# Mutating a minibinder against a bacterial DUF4258 domain-containing protein

The starting design was a 64-residue minibinder with two helices, a loop and a strand set against a largely β-stranded face of its target, a bacterial DUF4258 domain-containing protein.

Target sequence: MSIAPDFIRNGIEKQTYEISLHADDERIADGLTISELEFALSQGKILEQYPNDPRGESCLTVGFTHDGIPVHVVCGKSPSGHLILVTVYIPTMPK

Starting design: GEEVSLAELSPEQARQLSDELEAIPAEELMRYLSADPDAPEAELDLGPDYYVIIGRGRVRLVRR

All structures and outcomes here were computed, and none was measured experimentally.

Binder Leu21, Leu33 and Val59 gathered around target Phe64. The backbones of binder Glu22 and Ile24 hydrogen-bonded to target Lys45, while the binder's second helix lay across target Lys45, Leu47 and His72. Binder Leu6 and Val59 made main-chain hydrogen bonds with target His66 and Gly68, respectively. Each variant was made from, and compared with, the best design so far, the incumbent.

## 1. Glu22Gln + Val59Arg

The Glu22Gln + Val59Arg variant was predicted to show far weaker binding than the starting design. Binder Glu22 had rested on target Lys45, and binder Val59 on target Phe64. The variant could not be placed reliably, so its contacts were unknown. Forcing a long, charged arginine into a hydrophobic cluster seemed the likelier cause.

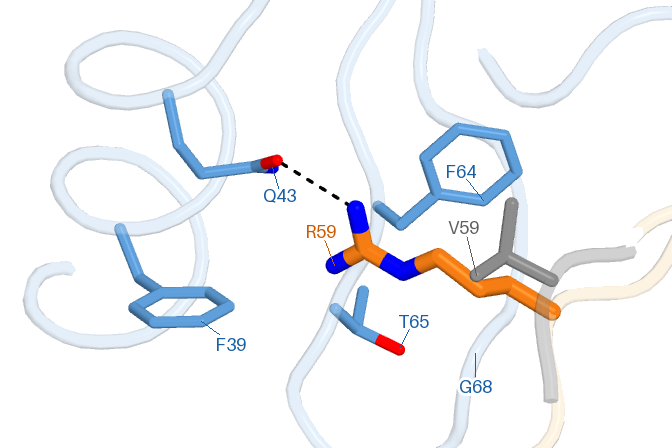
Val59Arg, with the old side chain gray and the new one orange, near target Phe39, Phe64 and Gly68 in blue. Each close-up shows one of several predicted models, with close polar atoms joined by dashes; the discussion ignores those that don't recur across predictions.

## 2. Arg15Asp + Leu21Tyr

The Arg15Asp + Leu21Tyr variant was modelled as a weaker binder than the incumbent. In the binder's first helix, Asp15 grazed target Lys45, where arginine had lacked a steady partner. Tyr21 kept leucine's contact with target Phe64, reached Val62 and Pro70, and hydrogen-bonded to His72. However, the binder shifted, and its residues 22 and 24 lost their backbone bonds to target Lys45. Accommodating the larger ring may have cost more than it returned.

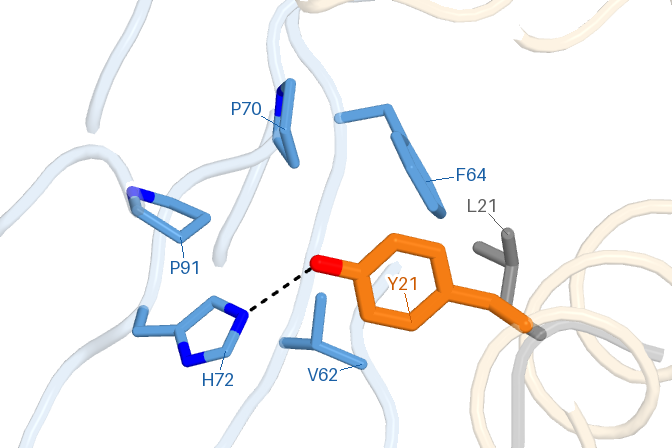
Leu21Tyr by target Val62, Phe64, Pro70 and His72, with the old binder superposed on the new pose.

## 3. Ser5Thr + Glu22Phe

After Ser5Thr + Glu22Phe, the modelled interface was plausibly less stable. Binder Thr5 hydrogen-bonded to the backbone of target His66, which serine had only brushed. Binder Phe22 retained the contacts with target Lys45 and also leaned on Gly44. These apparent gains did not explain the decline.

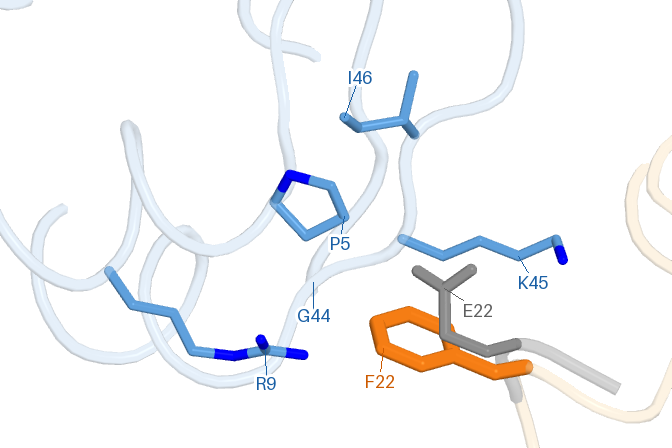
Glu22Phe beside target Arg9, Gly44 and Lys45.

## 4. Ser5Leu + Ala7Gly

Ser5Leu + Ala7Gly was expected to give binding on par with the incumbent, which stayed. In the binder's N-terminal loop, Leu5 settled against target His66 and Asp67, while Gly7 gave up alanine's packing against His66. A small gain and a small loss may have cancelled.

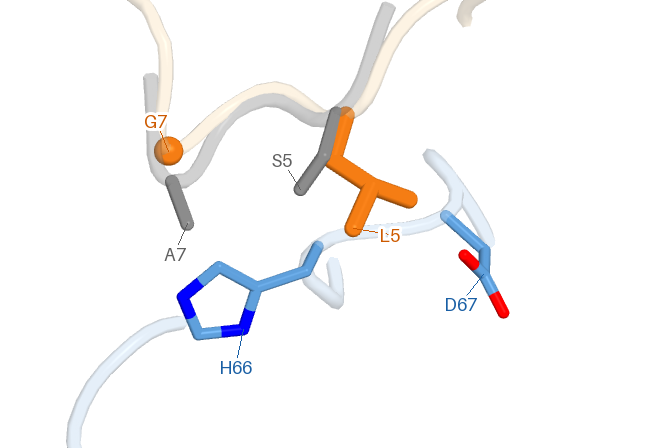
Ser5Leu + Ala7Gly next to target His66 and Asp67.

## 5. Leu29Phe + Met30Arg

The Leu29Phe + Met30Arg variant was predicted to be a stronger binder and became the incumbent. In the binder's second helix, Leu29 had packed only against target Lys45, whereas Phe29 spread over Lys45, Leu47, Val62 and Phe64. Binder Arg30 traded methionine's contacts with target Leu47 and His72 for a salt bridge to Glu48, and binder Leu33 picked up target Val62.

The ring appeared to cover a hydrophobic patch while arginine met an opposite charge at its rim. Both mutations were carried forward, their separate contributions unresolved.

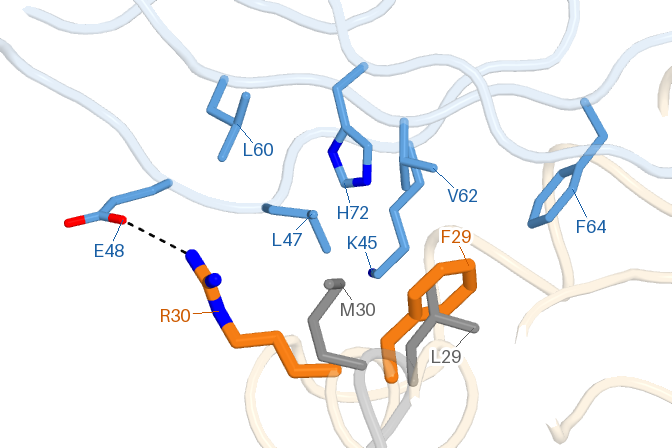
Leu29Phe + Met30Arg with target Lys45, Leu47, Glu48, Val62 and Phe64.

## 6. Glu22Val + Phe29Ala

Glu22Val + Phe29Ala left the computed interface far less stable. Binder Ala29 reached only target Lys45, abandoning the hydrophobic patch. Binder Val22 kept its backbone bond to target Lys45 but lost glutamate's packing there and a hydrogen bond to the Ile46 backbone. A backbone bond from binder Leu21 to the same lysine also went. Both mutations could have contributed.

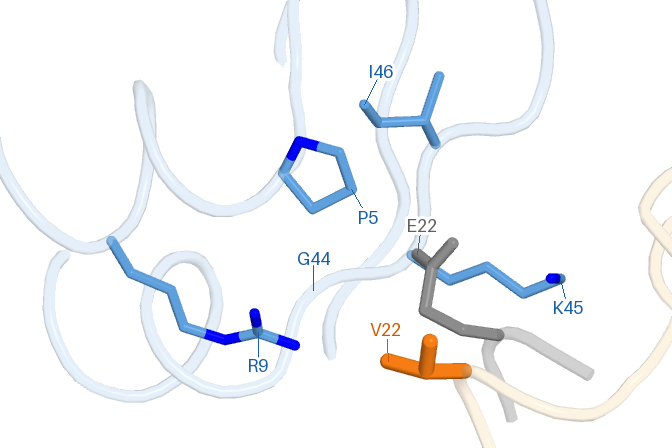
Glu22Val near target Gly44, Lys45 and Ile46.

## 7. Ser18Thr + Phe29Leu

Weaker binding than the incumbent's was predicted for Ser18Thr + Phe29Leu. Binder Ser18 had hydrogen-bonded to target Arg9, but threonine merely skimmed target Gln43. Binder Leu29 again reached only target Lys45. This fitted the idea that leucine was too small to span the patch, although the lost hydrogen bond clouded the comparison.

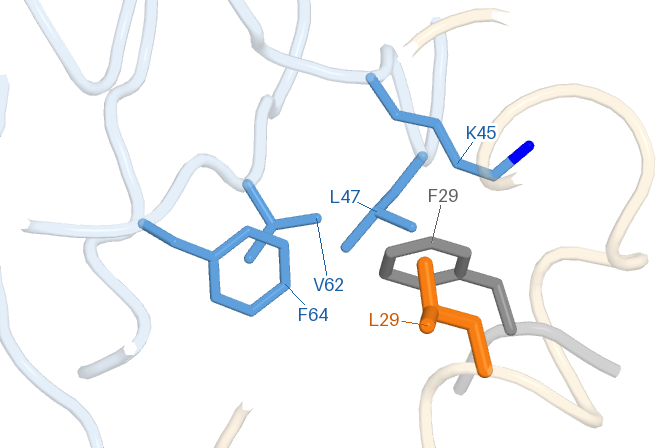
Phe29Leu facing target Lys45, Leu47, Val62 and Phe64.

## 8. Ser5Val + Ala14Gln

The Ser5Val + Ala14Gln variant was essentially no different from the incumbent in predicted binding and was not kept. Binder Val5 could not make the hydrogen bond that the incumbent's serine offered to the target His66 backbone. Binder Gln14, like alanine, made only glancing contact around target Gln43. Both positions looked peripheral.

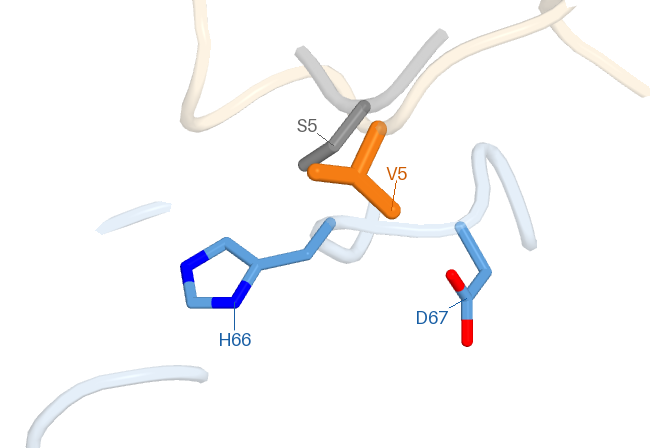
Ser5Val alongside target His66 and Asp67.

## 9. Phe29Tyr + Glu43Arg

The modelled interface after Phe29Tyr + Glu43Arg was plausibly less stable. Binder residue 43 had no lasting target contact in either form. Binder Tyr29 still lay on target Lys45, Leu47 and Phe64 but lost Val62, suggesting that a polar hydroxyl sat poorly on this greasy surface.

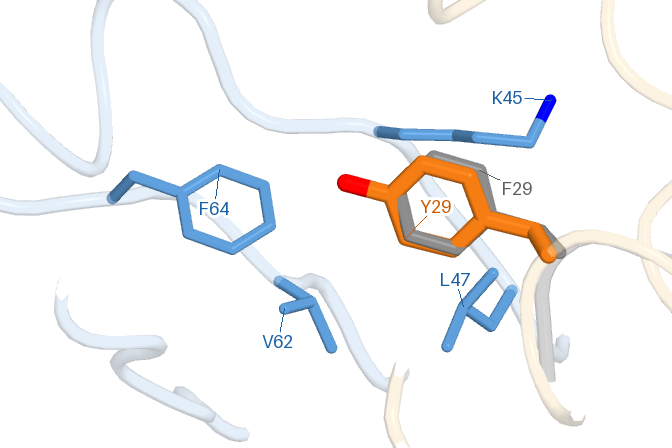
Phe29Tyr over target Lys45, Leu47, Val62 and Phe64.

## 10. Leu6Thr + Arg58Thr

The Leu6Thr + Arg58Thr variant was expected to bind far more weakly than the incumbent. Binder Thr6 kept the main-chain bond with target His66 and added another to that backbone, but lost leucine's packing against Phe39 and His66. On the binder's fourth strand, Thr58 lost arginine's bond to the target Asp67 backbone. The new polar contact apparently could not make up for these losses.

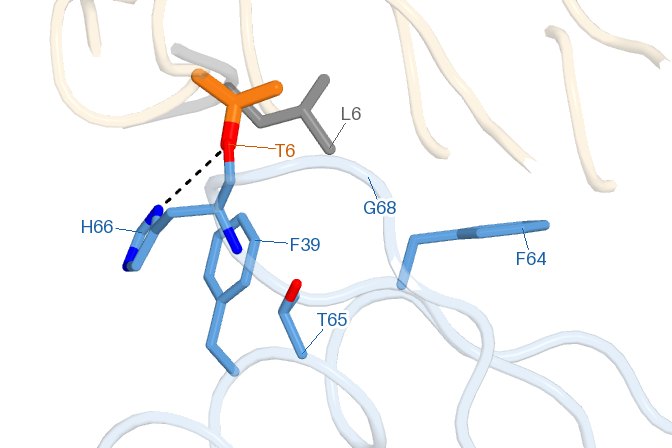
Leu6Thr near target Phe39, Phe64 and His66.

## 11. Ser10Asn + Arg58Lys

The Ser10Asn + Arg58Lys variant was computed to be about as good a binder as the incumbent, which was retained. Binder residue 10 made no steady target contact before or after. Binder Lys58 lost the bond to target Asp67 without evident cost, pointing to Leu6Thr as the likelier problem in the previous variant.

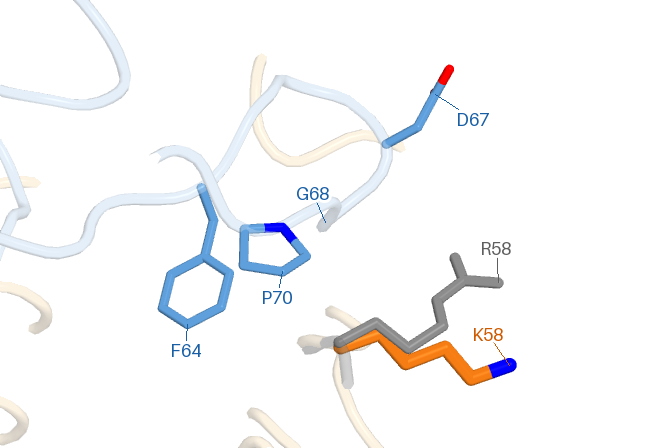
Arg58Lys by target Phe64, Asp67 and Gly68.

## 12. Leu6Ile + Ser18Tyr

With Leu6Ile + Ser18Tyr, the predicted interface was far less stable. Binder Ile6 held on to target His66 but not Phe39. Binder Tyr18 exchanged serine's bond to target Arg9 for packing against Gln43, and binder Glu22 stopped packing against target Lys45. Both β-branched replacements for Leu6 had now lost target Phe39, so leucine's shape probably mattered, though the bulky tyrosine could have shared the blame.

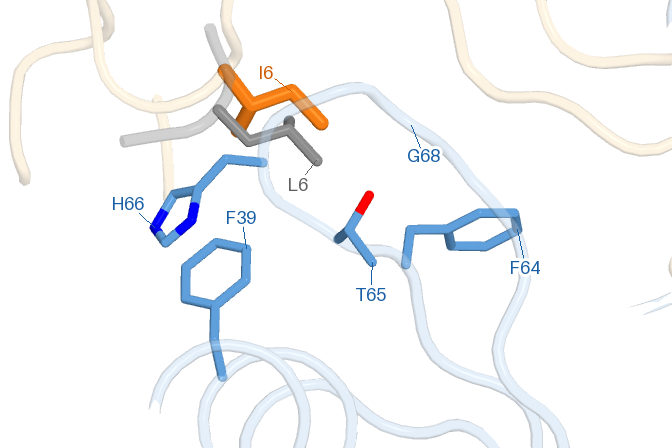
Leu6Ile with target Phe39, Phe64 and His66.

## 13. Phe29Leu + Arg30Glu

Phe29Leu + Arg30Glu was predicted to weaken binding relative to the incumbent. Binder Leu29 retreated to target Lys45 alone, and binder Leu33 lost target Val62. Binder Glu30 rested on target Leu47 but, being acidic, could not form the salt bridge with Glu48. The loss of hydrophobic coverage and charge pairing offered a reasonable explanation.

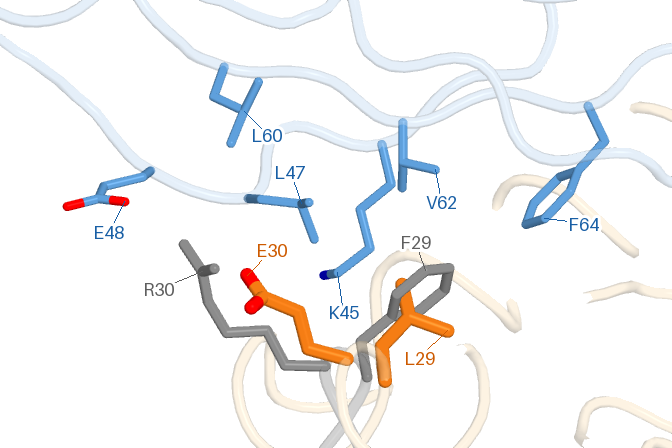
Phe29Leu + Arg30Glu opposite target Lys45, Leu47, Glu48 and Val62.

## 14. Glu22Ala + Tyr50Phe

The Glu22Ala + Tyr50Phe variant was modelled as a stronger binder, and both mutations passed into the new incumbent. Binder Ala22 kept only the backbone bond to target Lys45, shedding glutamate's packing there and its bond to Ile46. Residue 50, on the binder's third strand, had no persistent target contact either way, and binder Arg58 lost its bond to target Asp67.

The contacts did not account for the gain. Alanine may have suited the end of the helix, or phenylalanine the binder's own fold.

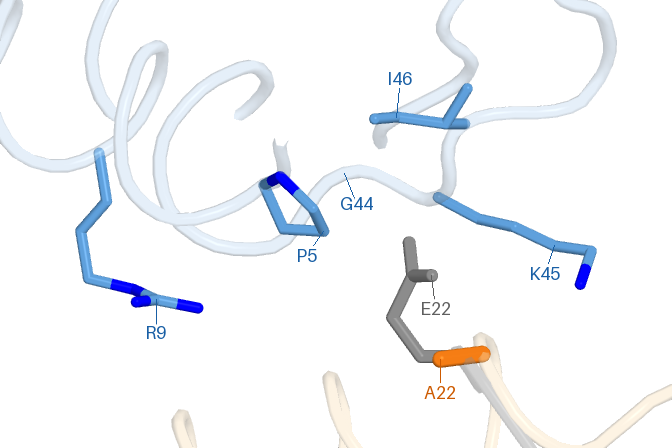
Glu22Ala next to target Gly44, Lys45 and Ile46.

## 15. Ala22Val + Ile54Met

After Ala22Val + Ile54Met, the computed interface was far less stable. Binder Val22 preserved the backbone bond to target Lys45, while binder Met54 lost isoleucine's faint contact with target Phe64. Binder Arg58 even regained its bond to target Asp67, and binder Arg15 no longer sat near the like-charged target Arg9. Little here explained so large a drop; valine's low helix propensity or altered packing within the binder might have been responsible.

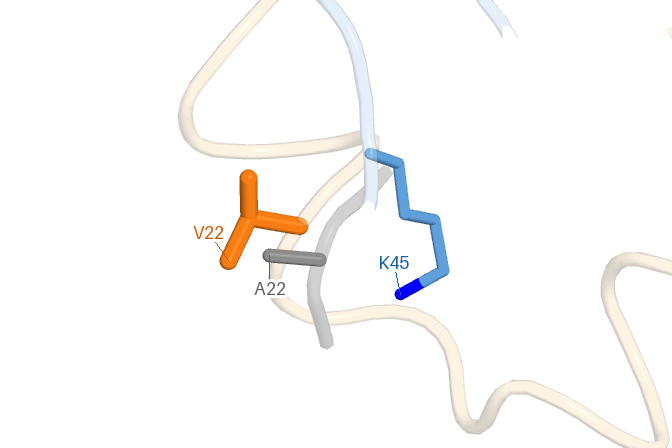
Ala22Val beside target Lys45.

## 16. Ala14Gln + Ala22Val

The Ala14Gln + Ala22Val variant was expected to show weaker binding than the incumbent. Binder Gln14 gained packing against target Phe39, and binder Val22 kept the bond to target Lys45. Elsewhere, binder Leu33 and Val59 lost their packing against target Val62 and Gly68, respectively. Since Ala14Gln had been tolerated alongside Ser5Val, suspicion fell on the β-branched valine in the helix.

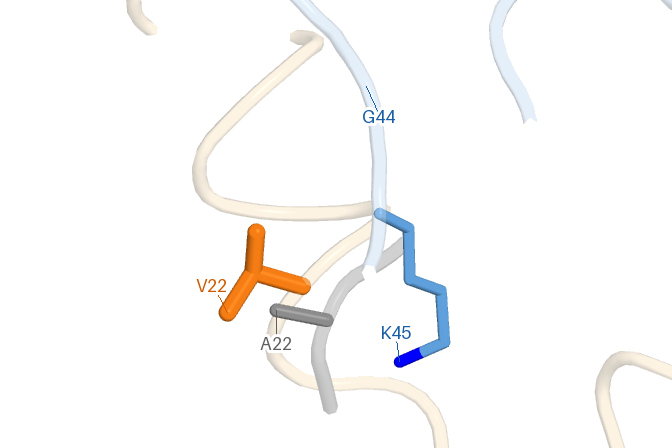
Ala22Val near target Gly44 and Lys45.

## The best design and what the target wants

The best design carried Glu22Ala + Leu29Phe + Met30Arg + Tyr50Phe. It was predicted to bind far better than the start, with a confidently modelled interface.

Final sequence: GEEVSLAELSPEQARQLSDELAAIPAEEFRRYLSADPDAPEAELDLGPDFYVIIGRGRVRLVRR

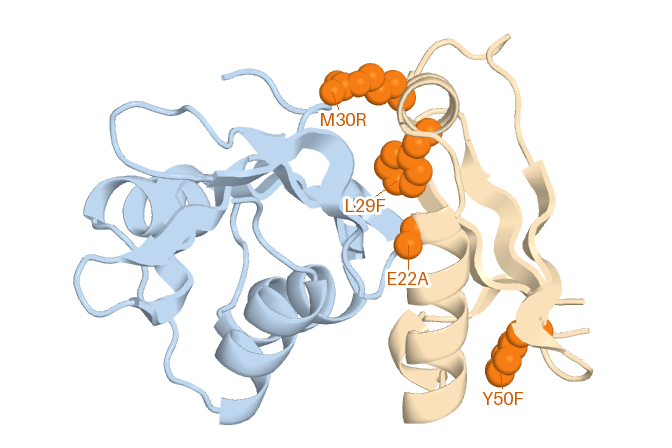
The whole final complex, with the target pale blue, the binder pale orange and the side chains that differ from the start as orange spheres.

Because mutations came in pairs, preferences at single positions remained inferences. The predictions favored hydrophobic coverage of target Leu47, Val62 and Phe64, supplied by binder Phe29 with Leu21, Leu33 and Val59. Around that core, they favored arginine at binder position 30 opposite target Glu48, leucine at binder position 6 against target Phe39, and a small alanine at binder position 22, with backbone hydrogen bonds to target Lys45, His66 and Gly68 intact.

On the binder, they disfavored variants with a smaller or hydroxylated side chain at 29, an acid at 30, β-branching at 6 or 22, an aromatic ring at 21 or 22, or arginine at 59. Extra contacts at the rim brought no dependable predicted benefit.